Side-chain replacements in a nanobody against acylphosphatase

The target is an acylphosphatase from Actinomycetota: MSDERARRLTVHGRVQGVFFRASTRDQAERHGVRGWVANRPDGSVEAWLEGEAGAVAEVERWIRDGGPPDAAVDDVAGEDVDPAGHTRFEMRRG

The starting nanobody, numbered sequentially along its chain, is: QVQLVESGGGLVQPGGSLRLSCAASGFTSPIYFMAWFRQAPGKEREGVSWLNIDSGRTTYVDSVKDRFTISRHNANNTVYLQMNMLKPEDTAIYYCAASDNPDADVDPSEYNYWGQGTQVTVSS

Backbone model:
Amino acid sequence: MSDERARRLTVHGRVQGVFFRASTRDQAERHGVRGWVANRPDGSVEAWLEGEAGAVAEVERWIRDGGPPDAAVDDVAGEDVDPAGHTRFEMRRG
Amino acid sequence: QVQLVESGGGLVQPGGSLRLSCAASGFTSPIYFMAWFRQAPGKEREGVSWLNIDSGRTTYVDSVKDRFTISRHNANNTVYLQMNMLKPEDTAIYYCAASDNPDADVDPSEYNYWGQGTQVTVSS
């Protein structure tokens, strides 16, 4: 029985130009989470986390705990979404 | 004309040290990031170390963490890479790169200025 989950997050704060996308990819890969992370024009970072429910939760927790050292996470909006079949974790430019 | 000039490469024995320098000049717009990338023969160019100019924050690829240090001289836009405990797998052409994008990260496509490279060879 697959326990697959997907979460779509929007992360607000000082989150661009602080290596947030690369750090999120590193966290996702360490936990076997697939999806993507991208900068948004409004200064936020958007992420799609897809995989085993516990692994997705660990990566989301890391984001909510503040991400990389130079980031300041002010708010994280998250929603459950249907898994899209991602096979790897990508950094997107936006 | 923007120029990035690397120096300090050479031949060194395993366990040795080298210090690379990157002198940057000719910029008419702000530079927000400087970084070191490397390319071994037959391999893709990979990132090594990155520096956010404004914050001073640095990051490193895992394989060089605790062995390499990126730093800069505030007065002249010179960036250094101190490489300690060198290994044969560190052998590569090392490139200095810079980005005028304040939201850049680690991907080479986000770096729009590149030096010509300096060879580092680690061999006994």

Every structure and every effect on binding described here comes from computation, not experiment.

In the first trial, Ala104 to Ser in the binder's CDR3 appears neutral for predicted binding. Both side chains only graze the target's Gly17 and Arg21, so the added hydroxyl seems to find no useful partner. The starting design remains the template, the best design so far on which each trial builds.

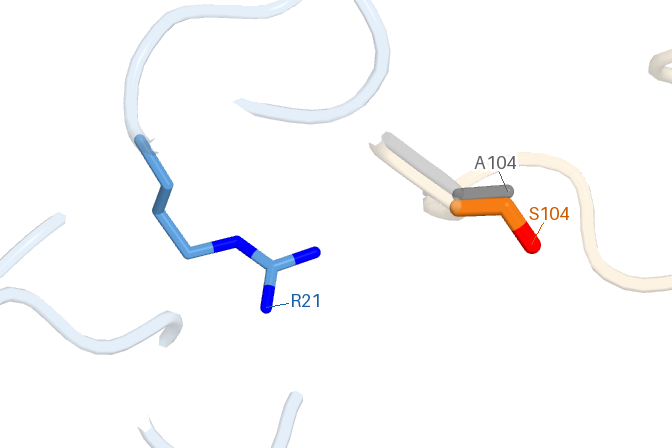
Ala104 to Ser near target Arg21, with the old side chain gray, the new one orange and target residues blue. Here and below, any dashes link polar atoms that lie close in one sampled model; the text follows the consensus of the predictions, so the two can differ.

Predicted affinity for Asn52 to Arg, Ser55 to Asp and Arg57 to Asn, all in CDR2, is reduced. Asn57 trades a salt bridge with the target's Asp70 for a hydrogen bond and loses contact with its Pro69. Asp55 brings negative charge near that same aspartate. Arg52 keeps a hydrogen bond to the target's Gly17 backbone but sits near its positive Arg14. Poorer charge matching around Asp70 is a plausible cause, and the template stays.

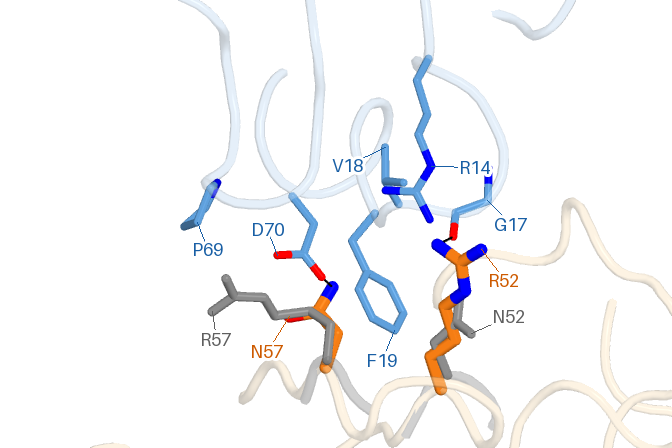
Arg57 to Asn and Asn52 to Arg, with target Arg14, Gly17, Phe19, Pro69 and Asp70.

For Asp105 to Trp in CDR3, the computed call is far worse. The aspartate lies against the target's Phe19 and Met91, forms a salt bridge with Arg21 and hydrogen-bonds to the backbone of Arg21 and Ala22. A bulky, uncharged indole probably cannot fill that role. The variant has no reliable modelled placement and is dropped.

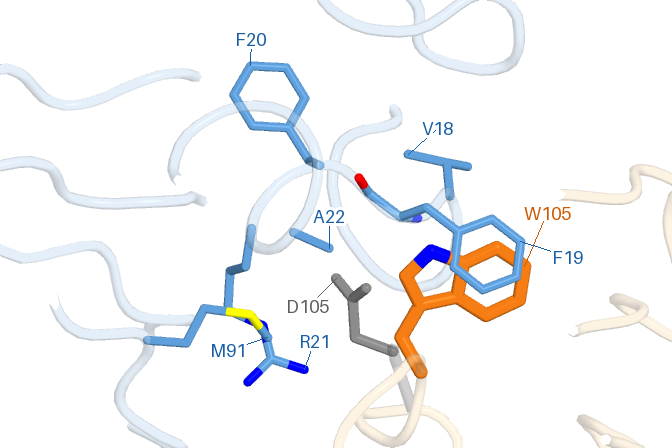
Asp105 to Trp, laid onto the template's pose, with target Phe19, Arg21, Ala22 and Met91.

In the models, Asp103 to Tyr in CDR3 appears to leave binding about the same. Either residue rests against the target's Gln16 and hydrogen-bonds to its Arg21 and Asn39. Those bonds use the binder's backbone, which may explain why they survive a new side chain. The template keeps Asp103.

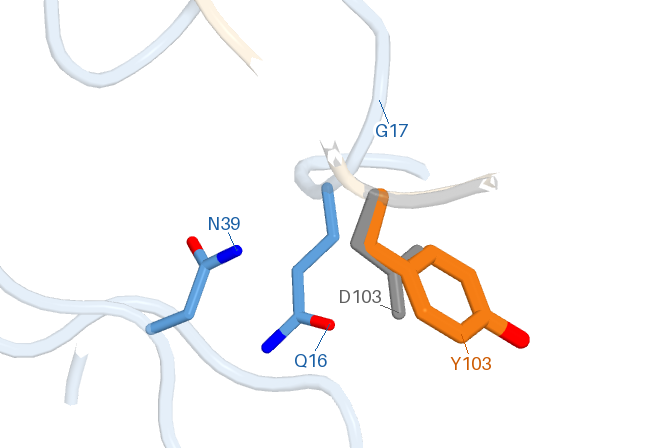
Asp103 to Tyr beside target Gln16, Gly17 and Asn39.

Predicted affinity for Gly56 to Asp in CDR2, with Val106 to Ala and Glu110 to Ser in CDR3, is severely compromised. In the template, Gly56 has no steady target contact, Val106 nestles against the target's Phe19, Ala22 and Met91, and Glu110 pairs with its Arg21. Losing both nonpolar bulk and a salt bridge could be costly, but no dependable pose emerges to show it. None is kept.

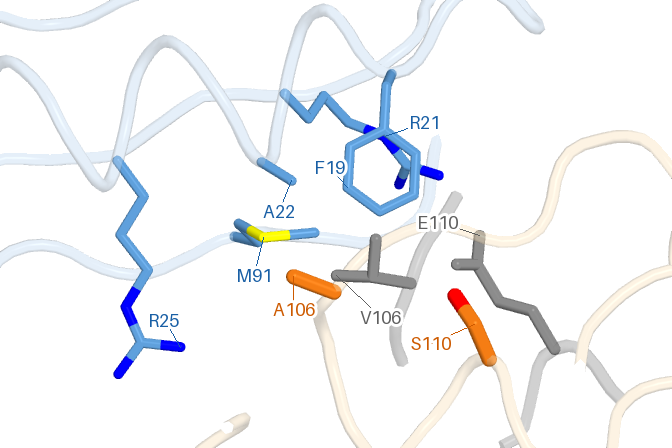
Val106 to Ala and Glu110 to Ser, with target Phe19, Arg21, Ala22 and Met91.

Ser55 to Ala, Asp103 to Leu and Asp105 to Asn together draw a far worse prediction. The variant cannot be placed with confidence and is set aside. Asparagine is close to aspartate in shape but cannot form the salt bridge to the target's Arg21. That makes position 105 a suspect, though the other replacements may contribute.

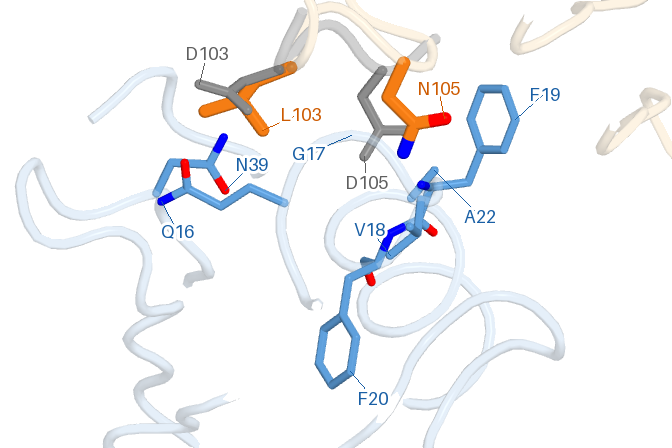
Asp103 to Leu and Asp105 to Asn, laid onto the template's pose, with target Gln16, Phe19, Ala22 and Asn39.

By computation, Ser55 to Thr in CDR2, with Asn101 to Arg and Val106 to Ile in CDR3, appears to boost binding. Position 55 still only brushes the target's Asp70, and position 101 makes no steady contact before or after. Ile106 meets the target's Phe19, Ala22 and Met91 as valine does. Its extra carbon may fill this nonpolar patch better, but the credit cannot be divided. All three enter the template.

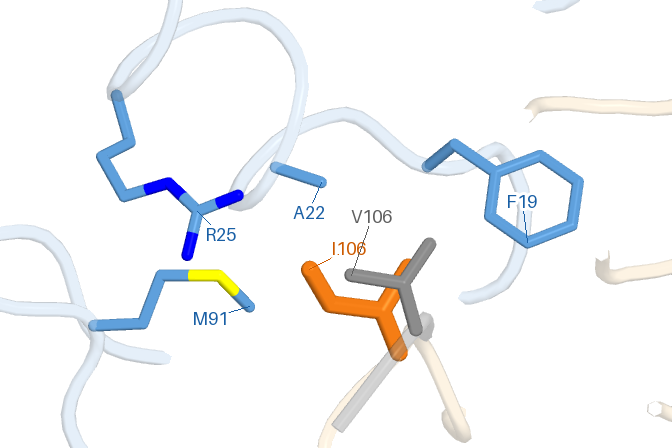
Val106 to Ile among target Phe19, Ala22, Arg25 and Met91.

Expected affinity for Ile106 to Trp is sharply lower, with no trustworthy bound pose. Tryptophan is hydrophobic too, but its rigid double ring is probably too large for the space isoleucine occupies by the target's Phe19, Ala22 and Met91. Ile106 stays.

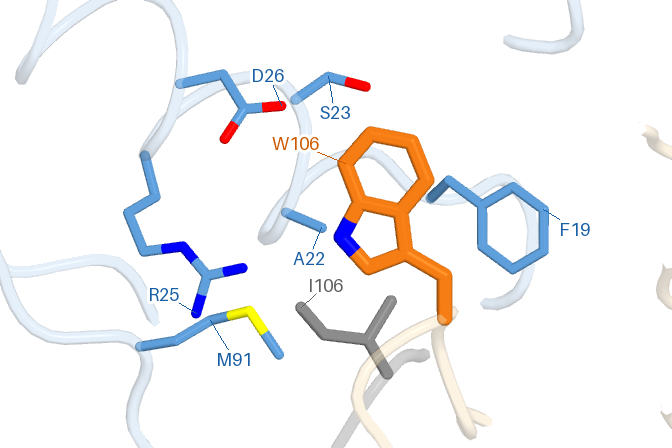
Ile106 to Trp, with target Phe19, Ala22, Arg25, Asp26 and Met91.

For Asp103 to Tyr, now on the updated template, the computed call is far worse. Its contacts with the target's Gln16, Arg21 and Asn39 persist, but the binder's Asp105 loses its hydrogen bond to the target's Ala22 backbone. The altered loop may accommodate tyrosine less easily, so a replacement that is neutral in one background need not be in another. Asp103 is retained.

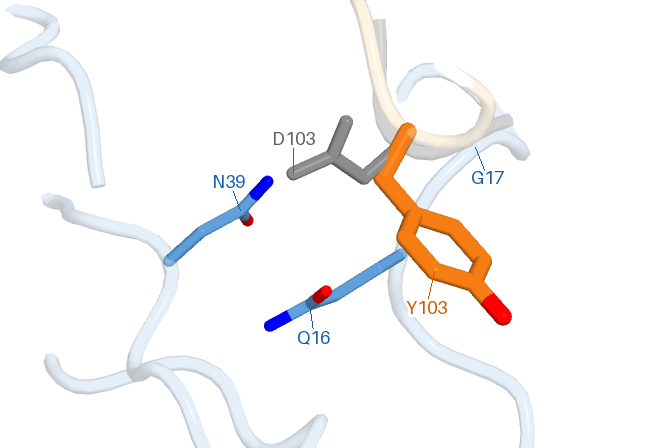
Asp103 to Tyr on the updated template, with target Gln16, Gly17 and Asn39.

In the models, Phe33 to Arg in CDR1 appears to compromise binding badly. The original ring lies against the target's Gly17 and Phe19, a surface that probably suits an aromatic group better than a flexible, charged one. The variant's placement is uncertain, and the template is unchanged.

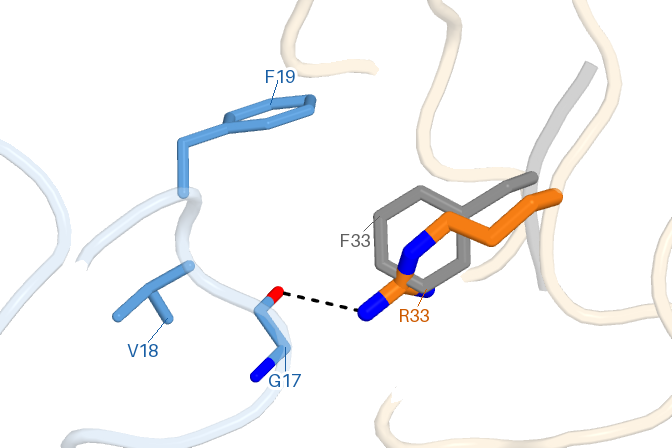
Phe33 to Arg beside target Gly17, Val18 and Phe19.

Predicted affinity for Asp103 to Glu, Asp105 to Ile and Ser109 to Thr, all in CDR3, is much weaker. Two replacements are conservative, at positions touching the target's Gln16 and Arg93. Ile105, however, removes the carboxylate that engages the target's Arg21 and Ala22. That is the likeliest cause, though with no reliable pose it remains an inference. The set is discarded.

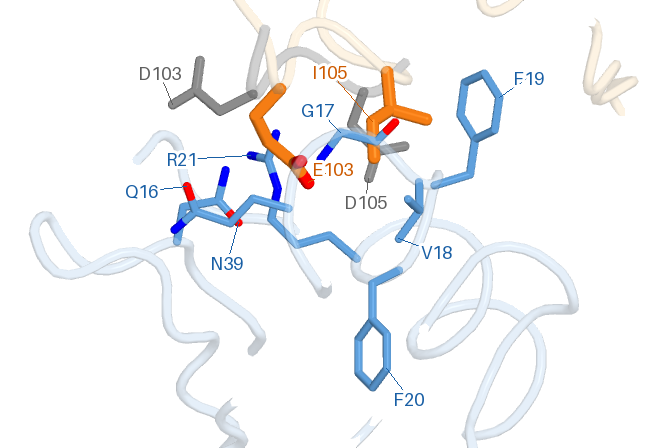
Asp105 to Ile and Asp103 to Glu, laid onto the template's pose, with target Gln16, Phe19, Arg21 and Asn39.

For Ala104 to Ser, Asp107 to Gln and Glu110 to Asp, the prediction is worse. Ser104 makes only glancing contacts. Gln107 gains packing and a hydrogen bond to the backbone at the target's Met91, where aspartate has no steady contact. The shorter Asp110 forms its salt bridge with the target's Arg93 instead of Arg21. Losing the original pairing may outweigh the gains, and the template stands.

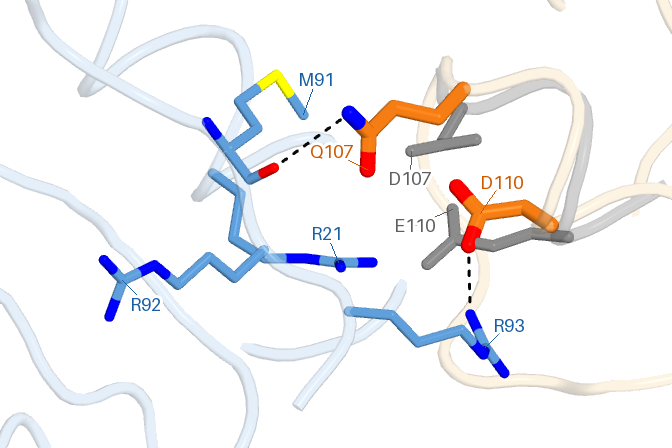
Glu110 to Asp and Asp107 to Gln, with target Arg21, Met91, Arg92 and Arg93.

Ala104 to Val appears to weaken modelled binding greatly. Like alanine, valine only skims the target's Gly17 and Arg21, so the contacts do not explain the drop. Ala104 remains.

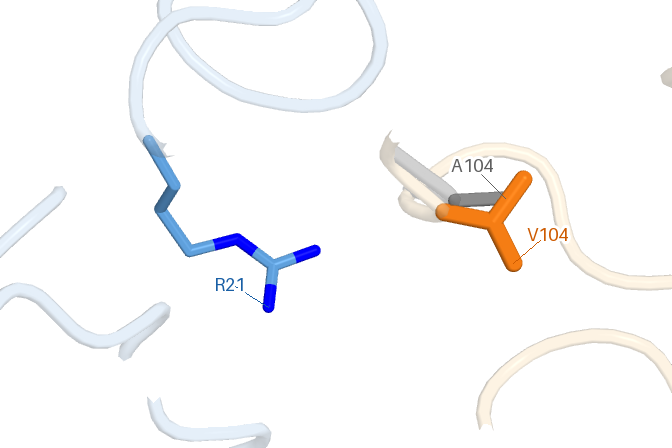
Ala104 to Val near target Arg21.

Computed affinity for Trp50 to Tyr in CDR2, with Asp103 to Gln and Asp105 to Val, is heavily compromised. No convincing pose emerges. Tyrosine offers a smaller ring to the target's Phe19, and valine cannot make the polar bonds of the binder's Asp105. This fits the other losses at position 105 without isolating a cause. Nothing carries forward.

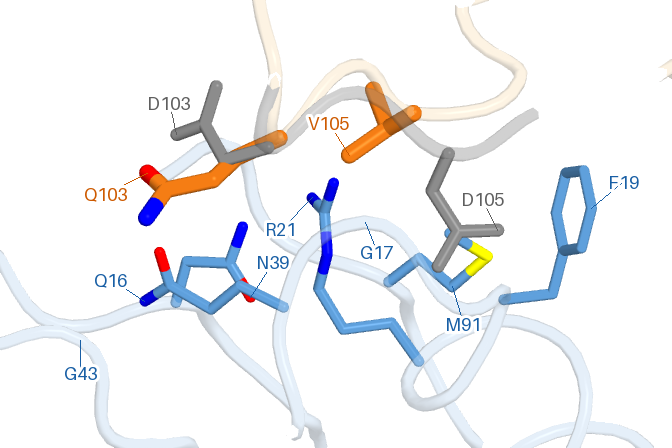
Asp105 to Val and Asp103 to Gln, laid onto the template's pose, with target Gln16, Phe19, Arg21, Asn39 and Met91.

For Asn52 to Arg alone, the predicted call is better, and it joins the template. Both residues hydrogen-bond to the target's Gly17 backbone, so the contacts leave the gain unexplained. The result suggests that the earlier CDR2 trio suffers from Asp55 or Asn57, although the template has also changed since then.

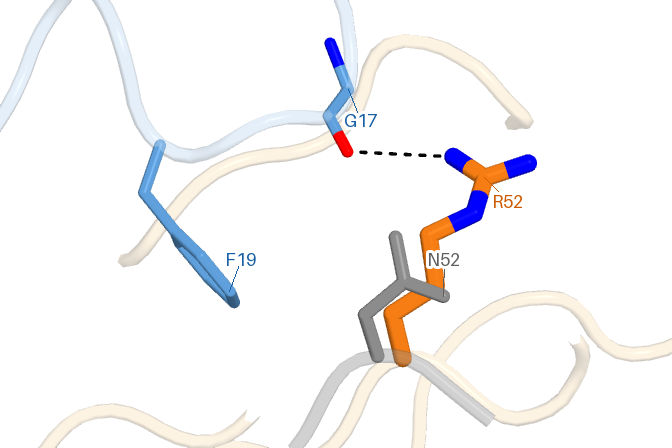
Asn52 to Arg beside target Gly17 and Phe19.

In the models, Ile106 to Ser appears to compromise binding severely. The small, polar serine hardly reaches the target's Phe19, Ala22, Arg25 and Met91. Elsewhere, the binder's Arg57 comes off the target's Phe19, while its Asp105 and Ser109 lose hydrogen bonds to the target's Ala22 and Arg93, respectively. Isoleucine seems to help seat the wider interface, and it stays.

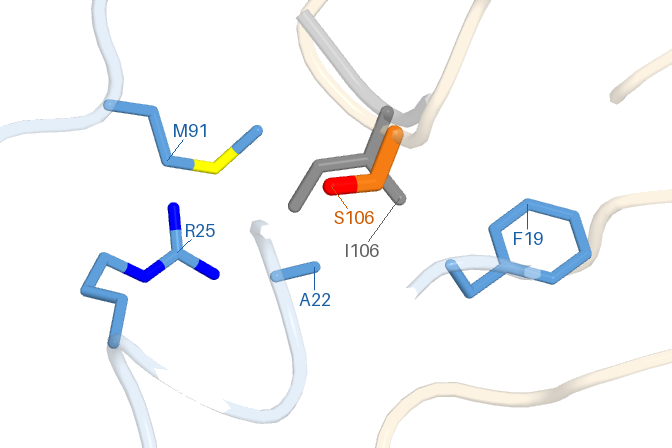
Ile106 to Ser among target Phe19, Ala22, Arg25 and Met91.

The best design overall carries Asn52 to Arg, Ser55 to Thr, Asn101 to Arg and Val106 to Ile. It is predicted to bind far better than the start, with moderate confidence in the modelled interface.

Its sequence is: QVQLVESGGGLVQPGGSLRLSCAASGFTSPIYFMAWFRQAPGKEREGVSWLRIDTGRTTYVDSVKDRFTISRHNANNTVYLQMNMLKPEDTAIYYCAASDRPDADIDPSEYNYWGQGTQVTVSS

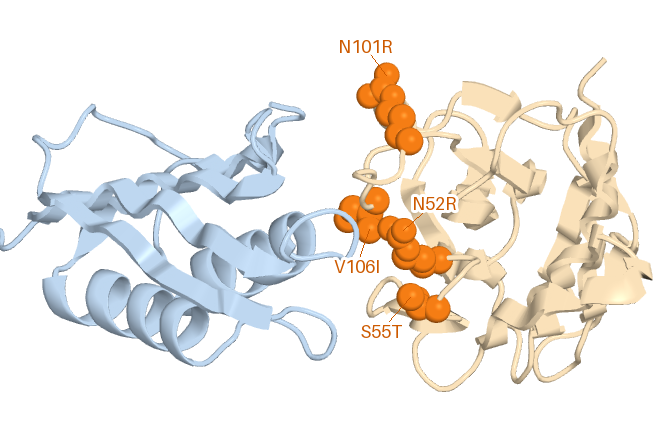
The final complex, with the target pale blue, the binder pale orange and side chains that differ from the start as orange spheres.

The predictions favor a binder that surrounds the target's Phe19 and offers acidic partners to its Arg21. On the binder, Phe33, Trp50, Arg57 and Thr59 line that ring, while position 106 does best with a medium-sized hydrophobic residue such as isoleucine. Asp105 supplies a salt bridge and hydrogen bonds to the target's backbone, and every variant lacking it fares far worse. Glu110 adds a second salt bridge, and Asp103 bonds through its own backbone. Arginine is favored at 52 and appears useful at 57, opposite the target's Asp70.

The predictions argue against tryptophan or serine at 106, arginine at 33, valine at 104 and, in the updated loop, tyrosine at 103. More tentatively, since these come from combined replacements, they discourage negative charge near the target's Asp70 and a shorter side chain at binder position 110.